# Designing a nanobody against an Aureobasidium cupin

A tryptophan on a β-strand is the landmark of this site on the target, the Cupin 2 conserved barrel domain-containing protein from Aureobasidium. The binder is a 122-residue nanobody.

Target sequence: MAPKSRKEAEAEVRGWGFSHVFTWTDRPNAHYPPHTHAGVTTHLVLKGSLTLTYPDDPDPRKEQCHVGDRFDVDANKCHEVWIGPEGCTYVIGE

Starting nanobody: QVQLQESGGGLVQAGGSLRLSCAKSGRSSRPKIMGWFRQAPGKEREFVAAIIWSIGPTNYADSVKGRFTILRDKGMNTAYLQMNSLEPEDTAVYYCAAFRNRVDDKFEEAFWGQGTQVTVSS

Folding the sequences together gives this model.
């Protein structure tokens, strides 16, 4: 997939129905241990990569997300994230 | 427009602890990221810690990992920096900041507090 500009990606996420849209960059190899948050969030990767898992699922699997990939996290759903070796920039919608 | 007011700075002995507070006021939901930066005399302002306000993920400079914790209390509209195991090298003016975005190493649409002095004596 061709990369989108940040402006185009933010507009796309807003078009999906998220009213609060912003962009975040994580450093290479950052690790977010299992955690939850109250709201549904969407994520659209602009640069780099990450790996996502849902450790409370019965058979948890790691999912890799690259540029152009979208992943959503349901409200109060426990998830864990590893940021790829180049870091990761992604648009967050909530 | 967002307004930020820091408190909690002061003089503390090495090995001690201090907790900074940053009250956020004003009408806006636009800043999504709260952070702390610091500036020692003769040095550039450097990143210390940030938190994505709504969902809670945190990020720290390597020099403070394991010693400092950024926290938020959404009900009080307040961010905190818990600083433990303080060292003389932590001496600086600490600034609270609010941002809309973090793109690569740059924080965008920044609102800054006035700063609070932290002095760590040996």
């Amino acid at each position: 997939m061709a990369p989108k500009s940040r402006k185009e990606a933010e507009a796309e996420v807003r078009g999906w129905g998220f009213s609060h849209v912003f962009t975040w960059t994580d450093r290479p190899n950052a690790h977010y241990p299992p955690h939850t948050h109250a709201g549904v969030t969407t994520h659209l990767v602009l640069k780099g990569s990450l790996t996502l898992t849902y450790p409370d699922d019965p058979d948890p699997r790691k999912e890799q997300c690259h540029v152009g990939d979208r992943f959503d996290v349901d409200a109060n759903k426990c998830h864990e994230v590893w940021i790829g070796p180049e870091g990761c920039t992604y648009v967050i919608g909530e | 427009q967002v307004q930020l007011q820091e408190s909690g700075g002061g003089l503390v002995q090495a090995g001690g602890s201090l907790r900074l507070s940053c009250a956020k006021s004003g009408r806006s939901s636009r800043p999504k990221i709260m952070g702390w930066f610091r500036q020692a005399p003769g040095k550039e302002r450097e990143f210390v810690a940030a938190i994505i306000w709504s969902i809670g993920p945190t990020n720290y400079a390597d020099s403070v990992k394991g010693r400092f914790t950024i926290l938020r209390d959404k009900g009080m509209n307040t961010a905190y920096l818990q600083m433990n195991s303080l060292e003389p090298e932590d001496t600086a003016v600490y600034y609270c900041a609010a941002f809309r975005n973090r793109v690569d190493d740059k924080f965008e649409e920044a609102f800054w507090g006035q700063g609070t002095q932290v002095t760590v004596s040996s």

Residues are numbered sequentially along each chain, not by an antibody scheme. At the start, that tryptophan, target W24, touches binder I33 in CDR1, I52 in CDR2 and R102 in CDR3. All structures and binding effects here are computed, not measured.

## 1. What does P57N do in CDR2?

P57N is predicted to strengthen binding over the starting design and becomes the current lead. Both proline and asparagine rest against target Y32, while binder N59 gains a contact with target R27. Asparagine may let the loop settle more favorably against the target.

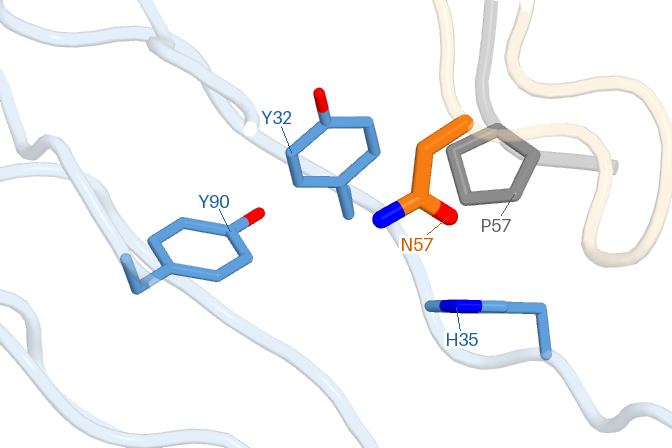
P57N near target Y32, H35 and Y90, with the old side chain in gray, the new one in orange and target residues in blue. These views use one predicted model apiece and draw its polar contacts as dashes; the text follows the consensus of the predictions, so the two can differ.

## 2. How does E108L in CDR3 fare?

Predicted affinity is lower with E108L, so glutamate stays. Its salt bridge to R6, on a target helix, gives way to a glancing contact. Elsewhere, binder K32 loses its hydrogen bond to target H20, and binder N59 and V103 lose contact with target R27 and R6, respectively. The cost may therefore extend beyond the salt bridge.

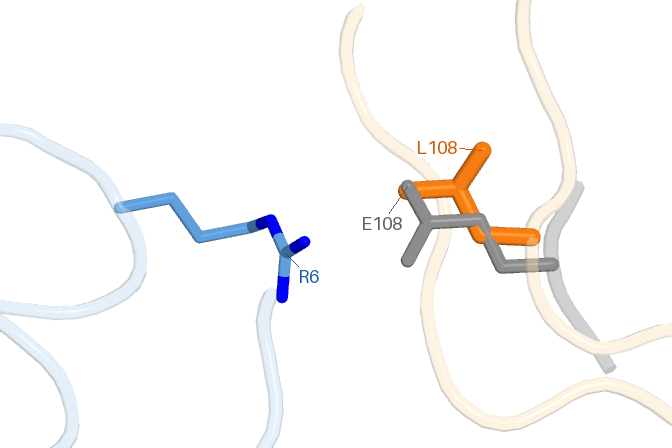
E108L beside target R6.

## 3. What follows from I55N in CDR2?

The I55N design is expected to be a much weaker binder and is dropped. Either side chain touches target H37, but a polar amide probably suits this spot less well than a hydrocarbon. Binder N59 also loses contact with target R27. A new salt bridge from binder R100 to target E10 and packing between binder N101 and target T23 do not compensate.

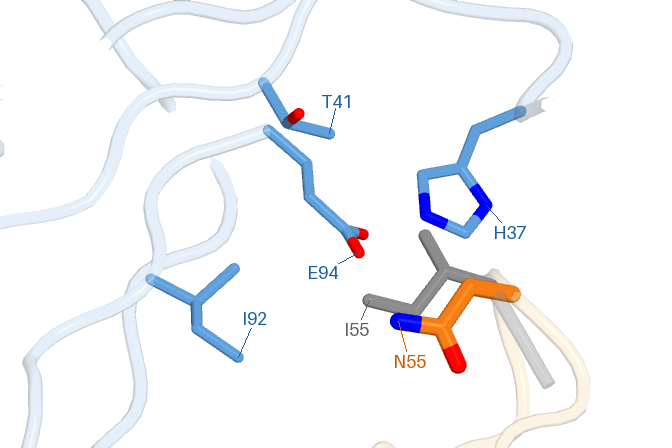
I55N among target H37, T41, I92 and E94.

## 4. What does N57S change?

N57S is predicted to weaken binding sharply, and the current lead keeps asparagine. The shorter serine still meets target Y32, though binder R100, over in CDR3, loses its hydrogen bond to the backbone of target V21. The local contacts do not explain so large an effect.

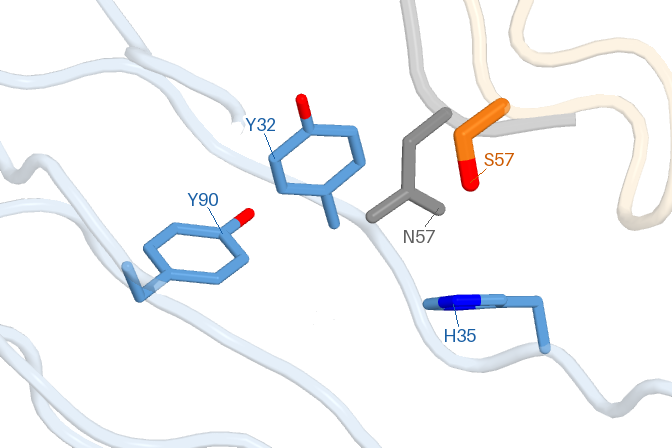
N57S with target Y32, H35 and Y90.

## 5. How does R102L in CDR3 compare?

R102L is expected to enhance affinity and joins P57N in the current lead. Leucine preserves the backbone hydrogen bonds to target T23 and T25 and the packing against W24. Arginine places a positive charge near target R27, so leucine probably relieves a repulsion.

Binder I33 and N57 gain contacts with target F22 and W24, respectively, and binder N59 hydrogen-bonds to the backbone of target T25. The hydrogen bonds from binder K32 to target H20 and from binder R100 to target V21 are lost.

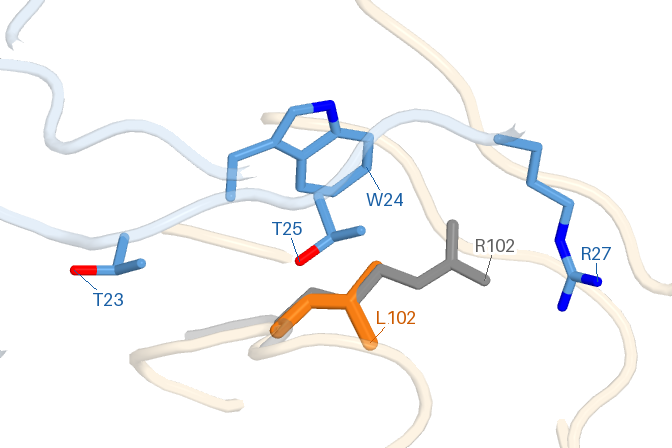
R102L alongside target T23, W24, T25 and R27.

## 6. What is the effect of D104E in CDR3?

D104E leaves predicted affinity about the same and is not carried forward. Both acids form a salt bridge with target K47 and a backbone hydrogen bond to target T25. The flexible lysine can apparently accommodate either length.

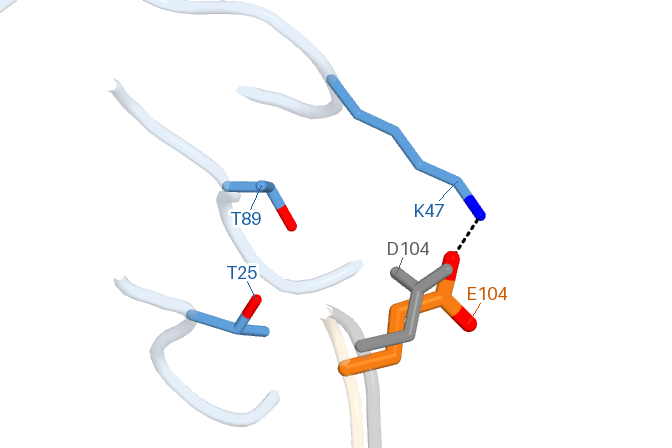
D104E near target T25, K47 and T89.

## 7. What happens with I55L?

The I55L design is expected to be a stronger binder and becomes the current lead. Where isoleucine touches target H37, leucine also reaches T41 and I92 on the target's strands. The residues are equal in size and similarly hydrophobic, so the gain likely comes from shape: leucine branches farther from the backbone.

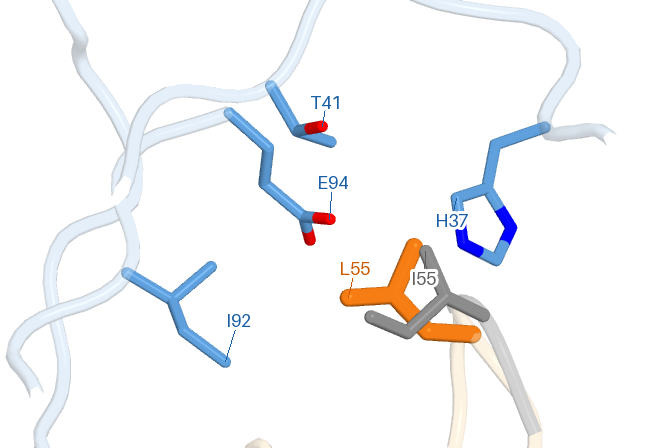
I55L among target H37, T41, I92 and E94.

## 8. How does L55G fare?

L55G is expected to reduce affinity, so leucine stays. Glycine only grazes target H37 and gives up the packing against T41 and I92. Removing the side chain probably leaves a gap and may also loosen CDR2.

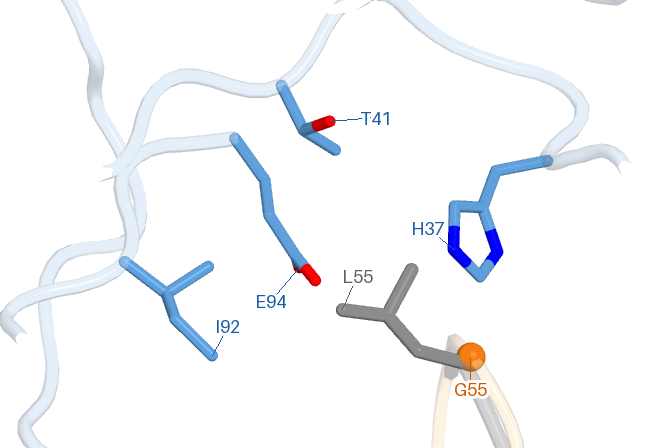
L55G with target H37, T41, I92 and E94.

## 9. What does E108L do in the current lead?

This time E108L makes little difference to predicted affinity, and it is not adopted. The salt bridge to target R6 disappears again, but without the other losses seen in design 2. The cost of a mutation seems to depend on the rest of the binder, which now includes L55 and L102.

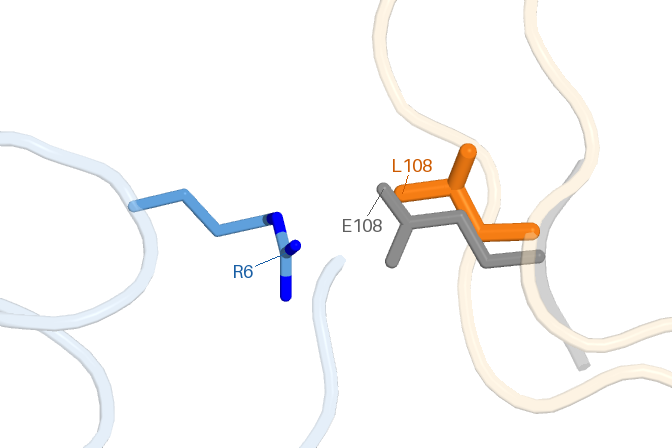
E108L next to target R6.

## 10. What follows from T58I in CDR2?

Predicted binding is essentially unchanged by T58I, and threonine remains. Threonine only brushes target W24, D26 and Y32, whereas the isoleucine design has a backbone hydrogen bond to Y32. An added bond in a model need not bring a net benefit.

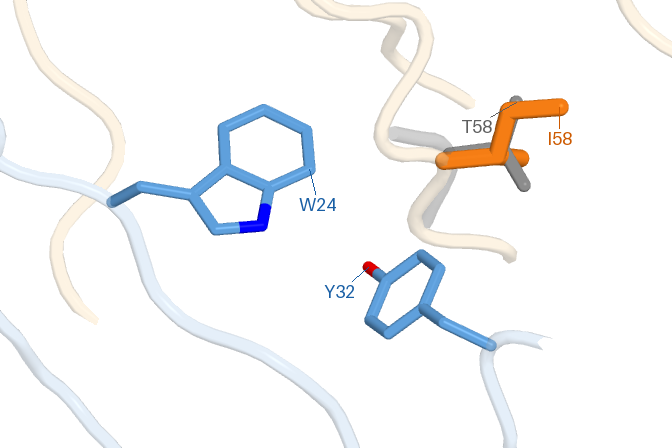
T58I near target W24 and Y32.

## 11. What do K32Q in CDR1 and N101P in CDR3 do together?

Predicted affinity is far lower with K32Q and N101P, and neither is kept. Glutamine still lies against target H20 and F22 but lacks lysine's hydrogen bond to H20. Proline loses asparagine's packing and hydrogen bond with target T23 and merely skims V21.

Next door, binder L102 loses its backbone pairing with target T23 and T25 and its contact with W24. Proline restricts the backbone and has no amide hydrogen, so it plausibly disrupts this strand-like pairing, although the mutations are not tested separately.

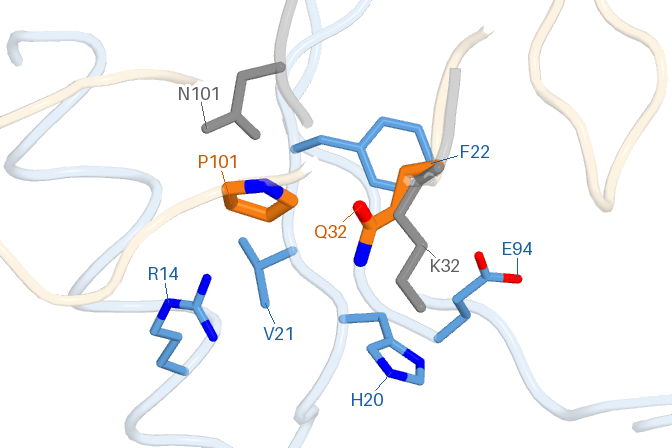
N101P and K32Q near target R14, H20, V21, F22 and E94, with the old binder laid onto the new pose.

## 12. How do L55D and L102E fare as a pair?

Together, L55D and L102E are predicted to weaken binding greatly, so both leucines stay. The variant cannot be placed reliably on the target, leaving its contacts unknown. In the current lead, L55 nestles against target H37, T41 and I92, and L102 against W24. Burying charges there is probably costly, but neither mutation can be singled out.

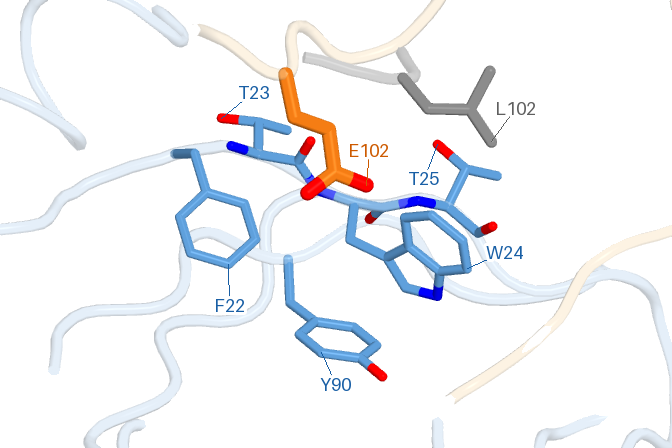
L102E near target F22, T23, W24, T25 and Y90, with the variant laid onto the earlier design's pose.

## 13. What happens when N57P restores the starting residue?

The N57P design is expected to be a weaker binder and is set aside. Both residues contact target W24 and Y32, so the contacts do not account for the difference. The outcome agrees with design 1, and together with design 4 suggests a preference for asparagine that flexibility alone cannot explain.

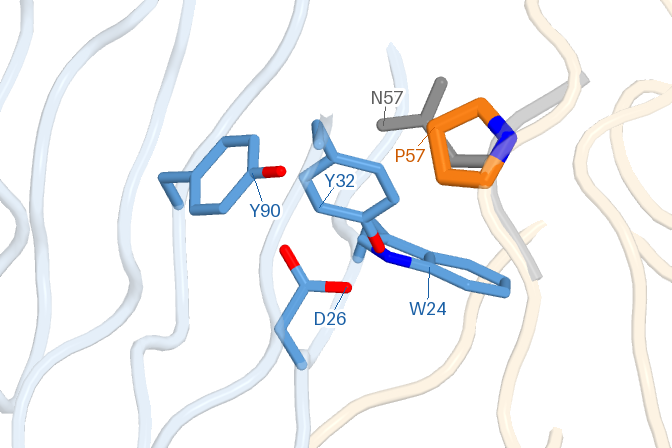
N57P with target W24, D26, Y32 and Y90.

## 14. What does T58M change?

With T58M, predicted affinity holds about level, and the current lead stands. Methionine, like threonine, makes only marginal contact with target W24, D26 and Y32. As with isoleucine, the side chain here seems to contribute little.

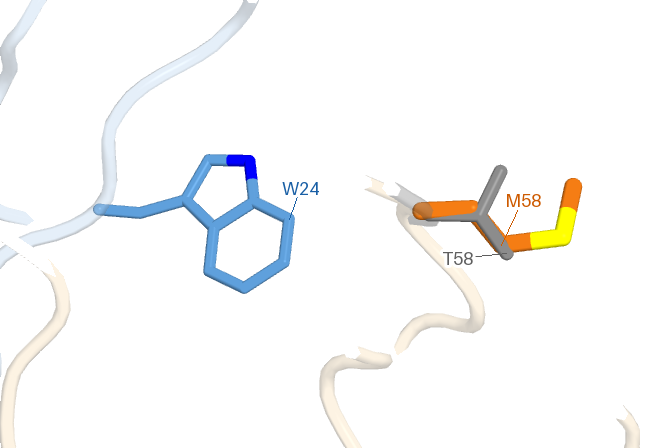
T58M beside target W24.

## 15. How does E108I compare?

E108I is predicted to weaken binding and is not kept. Isoleucine cannot form glutamate's salt bridge and hardly reaches target R6. Losing the charge pair may contribute, though design 9 shows that this loss is not always costly.

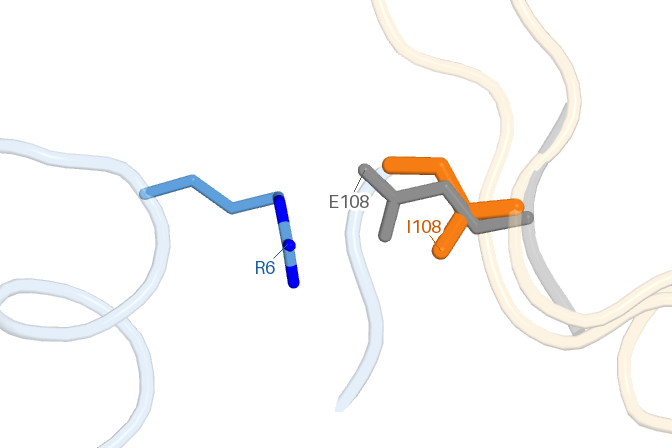
E108I near target R6.

## 16. What do S28D in CDR1 and E108W do together?

The combination of S28D and E108W is expected to enhance affinity, and both enter the current lead. Neither serine nor aspartate at binder position 28 makes lasting contact with the target. Tryptophan gives up the salt bridge to target R6 and touches that residue only lightly. These contacts do not explain the gain, and neither mutation can be credited alone.

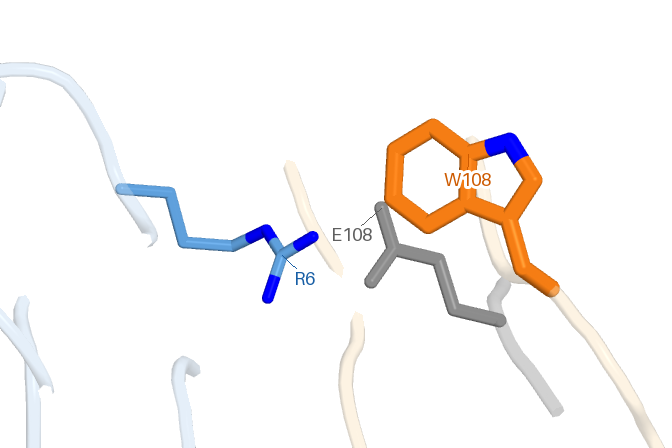
E108W beside target R6.

## The final design

Design 16 is the best overall, carrying S28D, I55L, P57N, R102L and E108W. Its predicted affinity is far higher than that of the starting nanobody, and its interface is modelled with confidence.

Final nanobody: QVQLQESGGGLVQAGGSLRLSCAKSGRDSRPKIMGWFRQAPGKEREFVAAIIWSLGNTNYADSVKGRFTILRDKGMNTAYLQMNSLEPEDTAVYYCAAFRNLVDDKFWEAFWGQGTQVTVSS

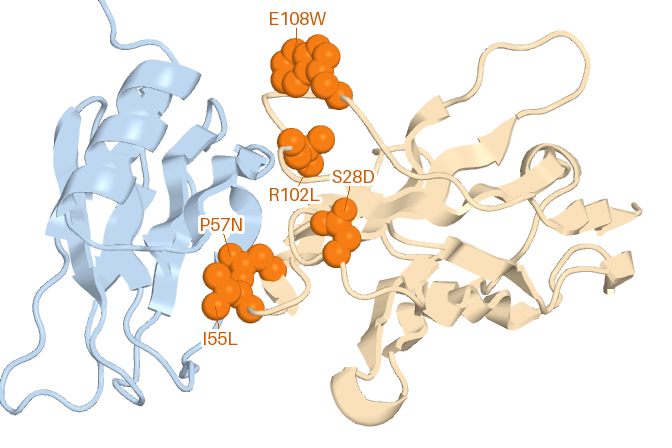
The whole final complex, with the target in pale blue, the binder in pale orange and side chains that differ from the start as orange spheres.

## What this target wants from a binder

The predictions favor a CDR3 backbone that pairs with the target strand at T23 and T25. Binder N101 and L102 suit this stretch, with leucine covering target W24 without placing a positive charge near R27. Either acid at binder position 104 can pair with target K47.

In CDR2, they favor leucine at 55, fitted against target H37, T41 and I92, and asparagine at 57, against W24 and Y32. Binder I33, A50 and I52 add hydrophobic contact around target W24. The final model also has polar links from binder K32 to target H20, binder S54 to target E94, and binder N59 and D62 to target R27, though none is tested alone.

Binder position 58 tolerates the substitutions tried. Position 108 has no simple rule: leucine and isoleucine bring no predicted gain, and tryptophan is seen only alongside S28D. The predictions argue against asparagine or glycine at 55, serine or proline at 57, acids at 55 and 102 together, and the K32Q and N101P pair, which breaks the backbone pairing.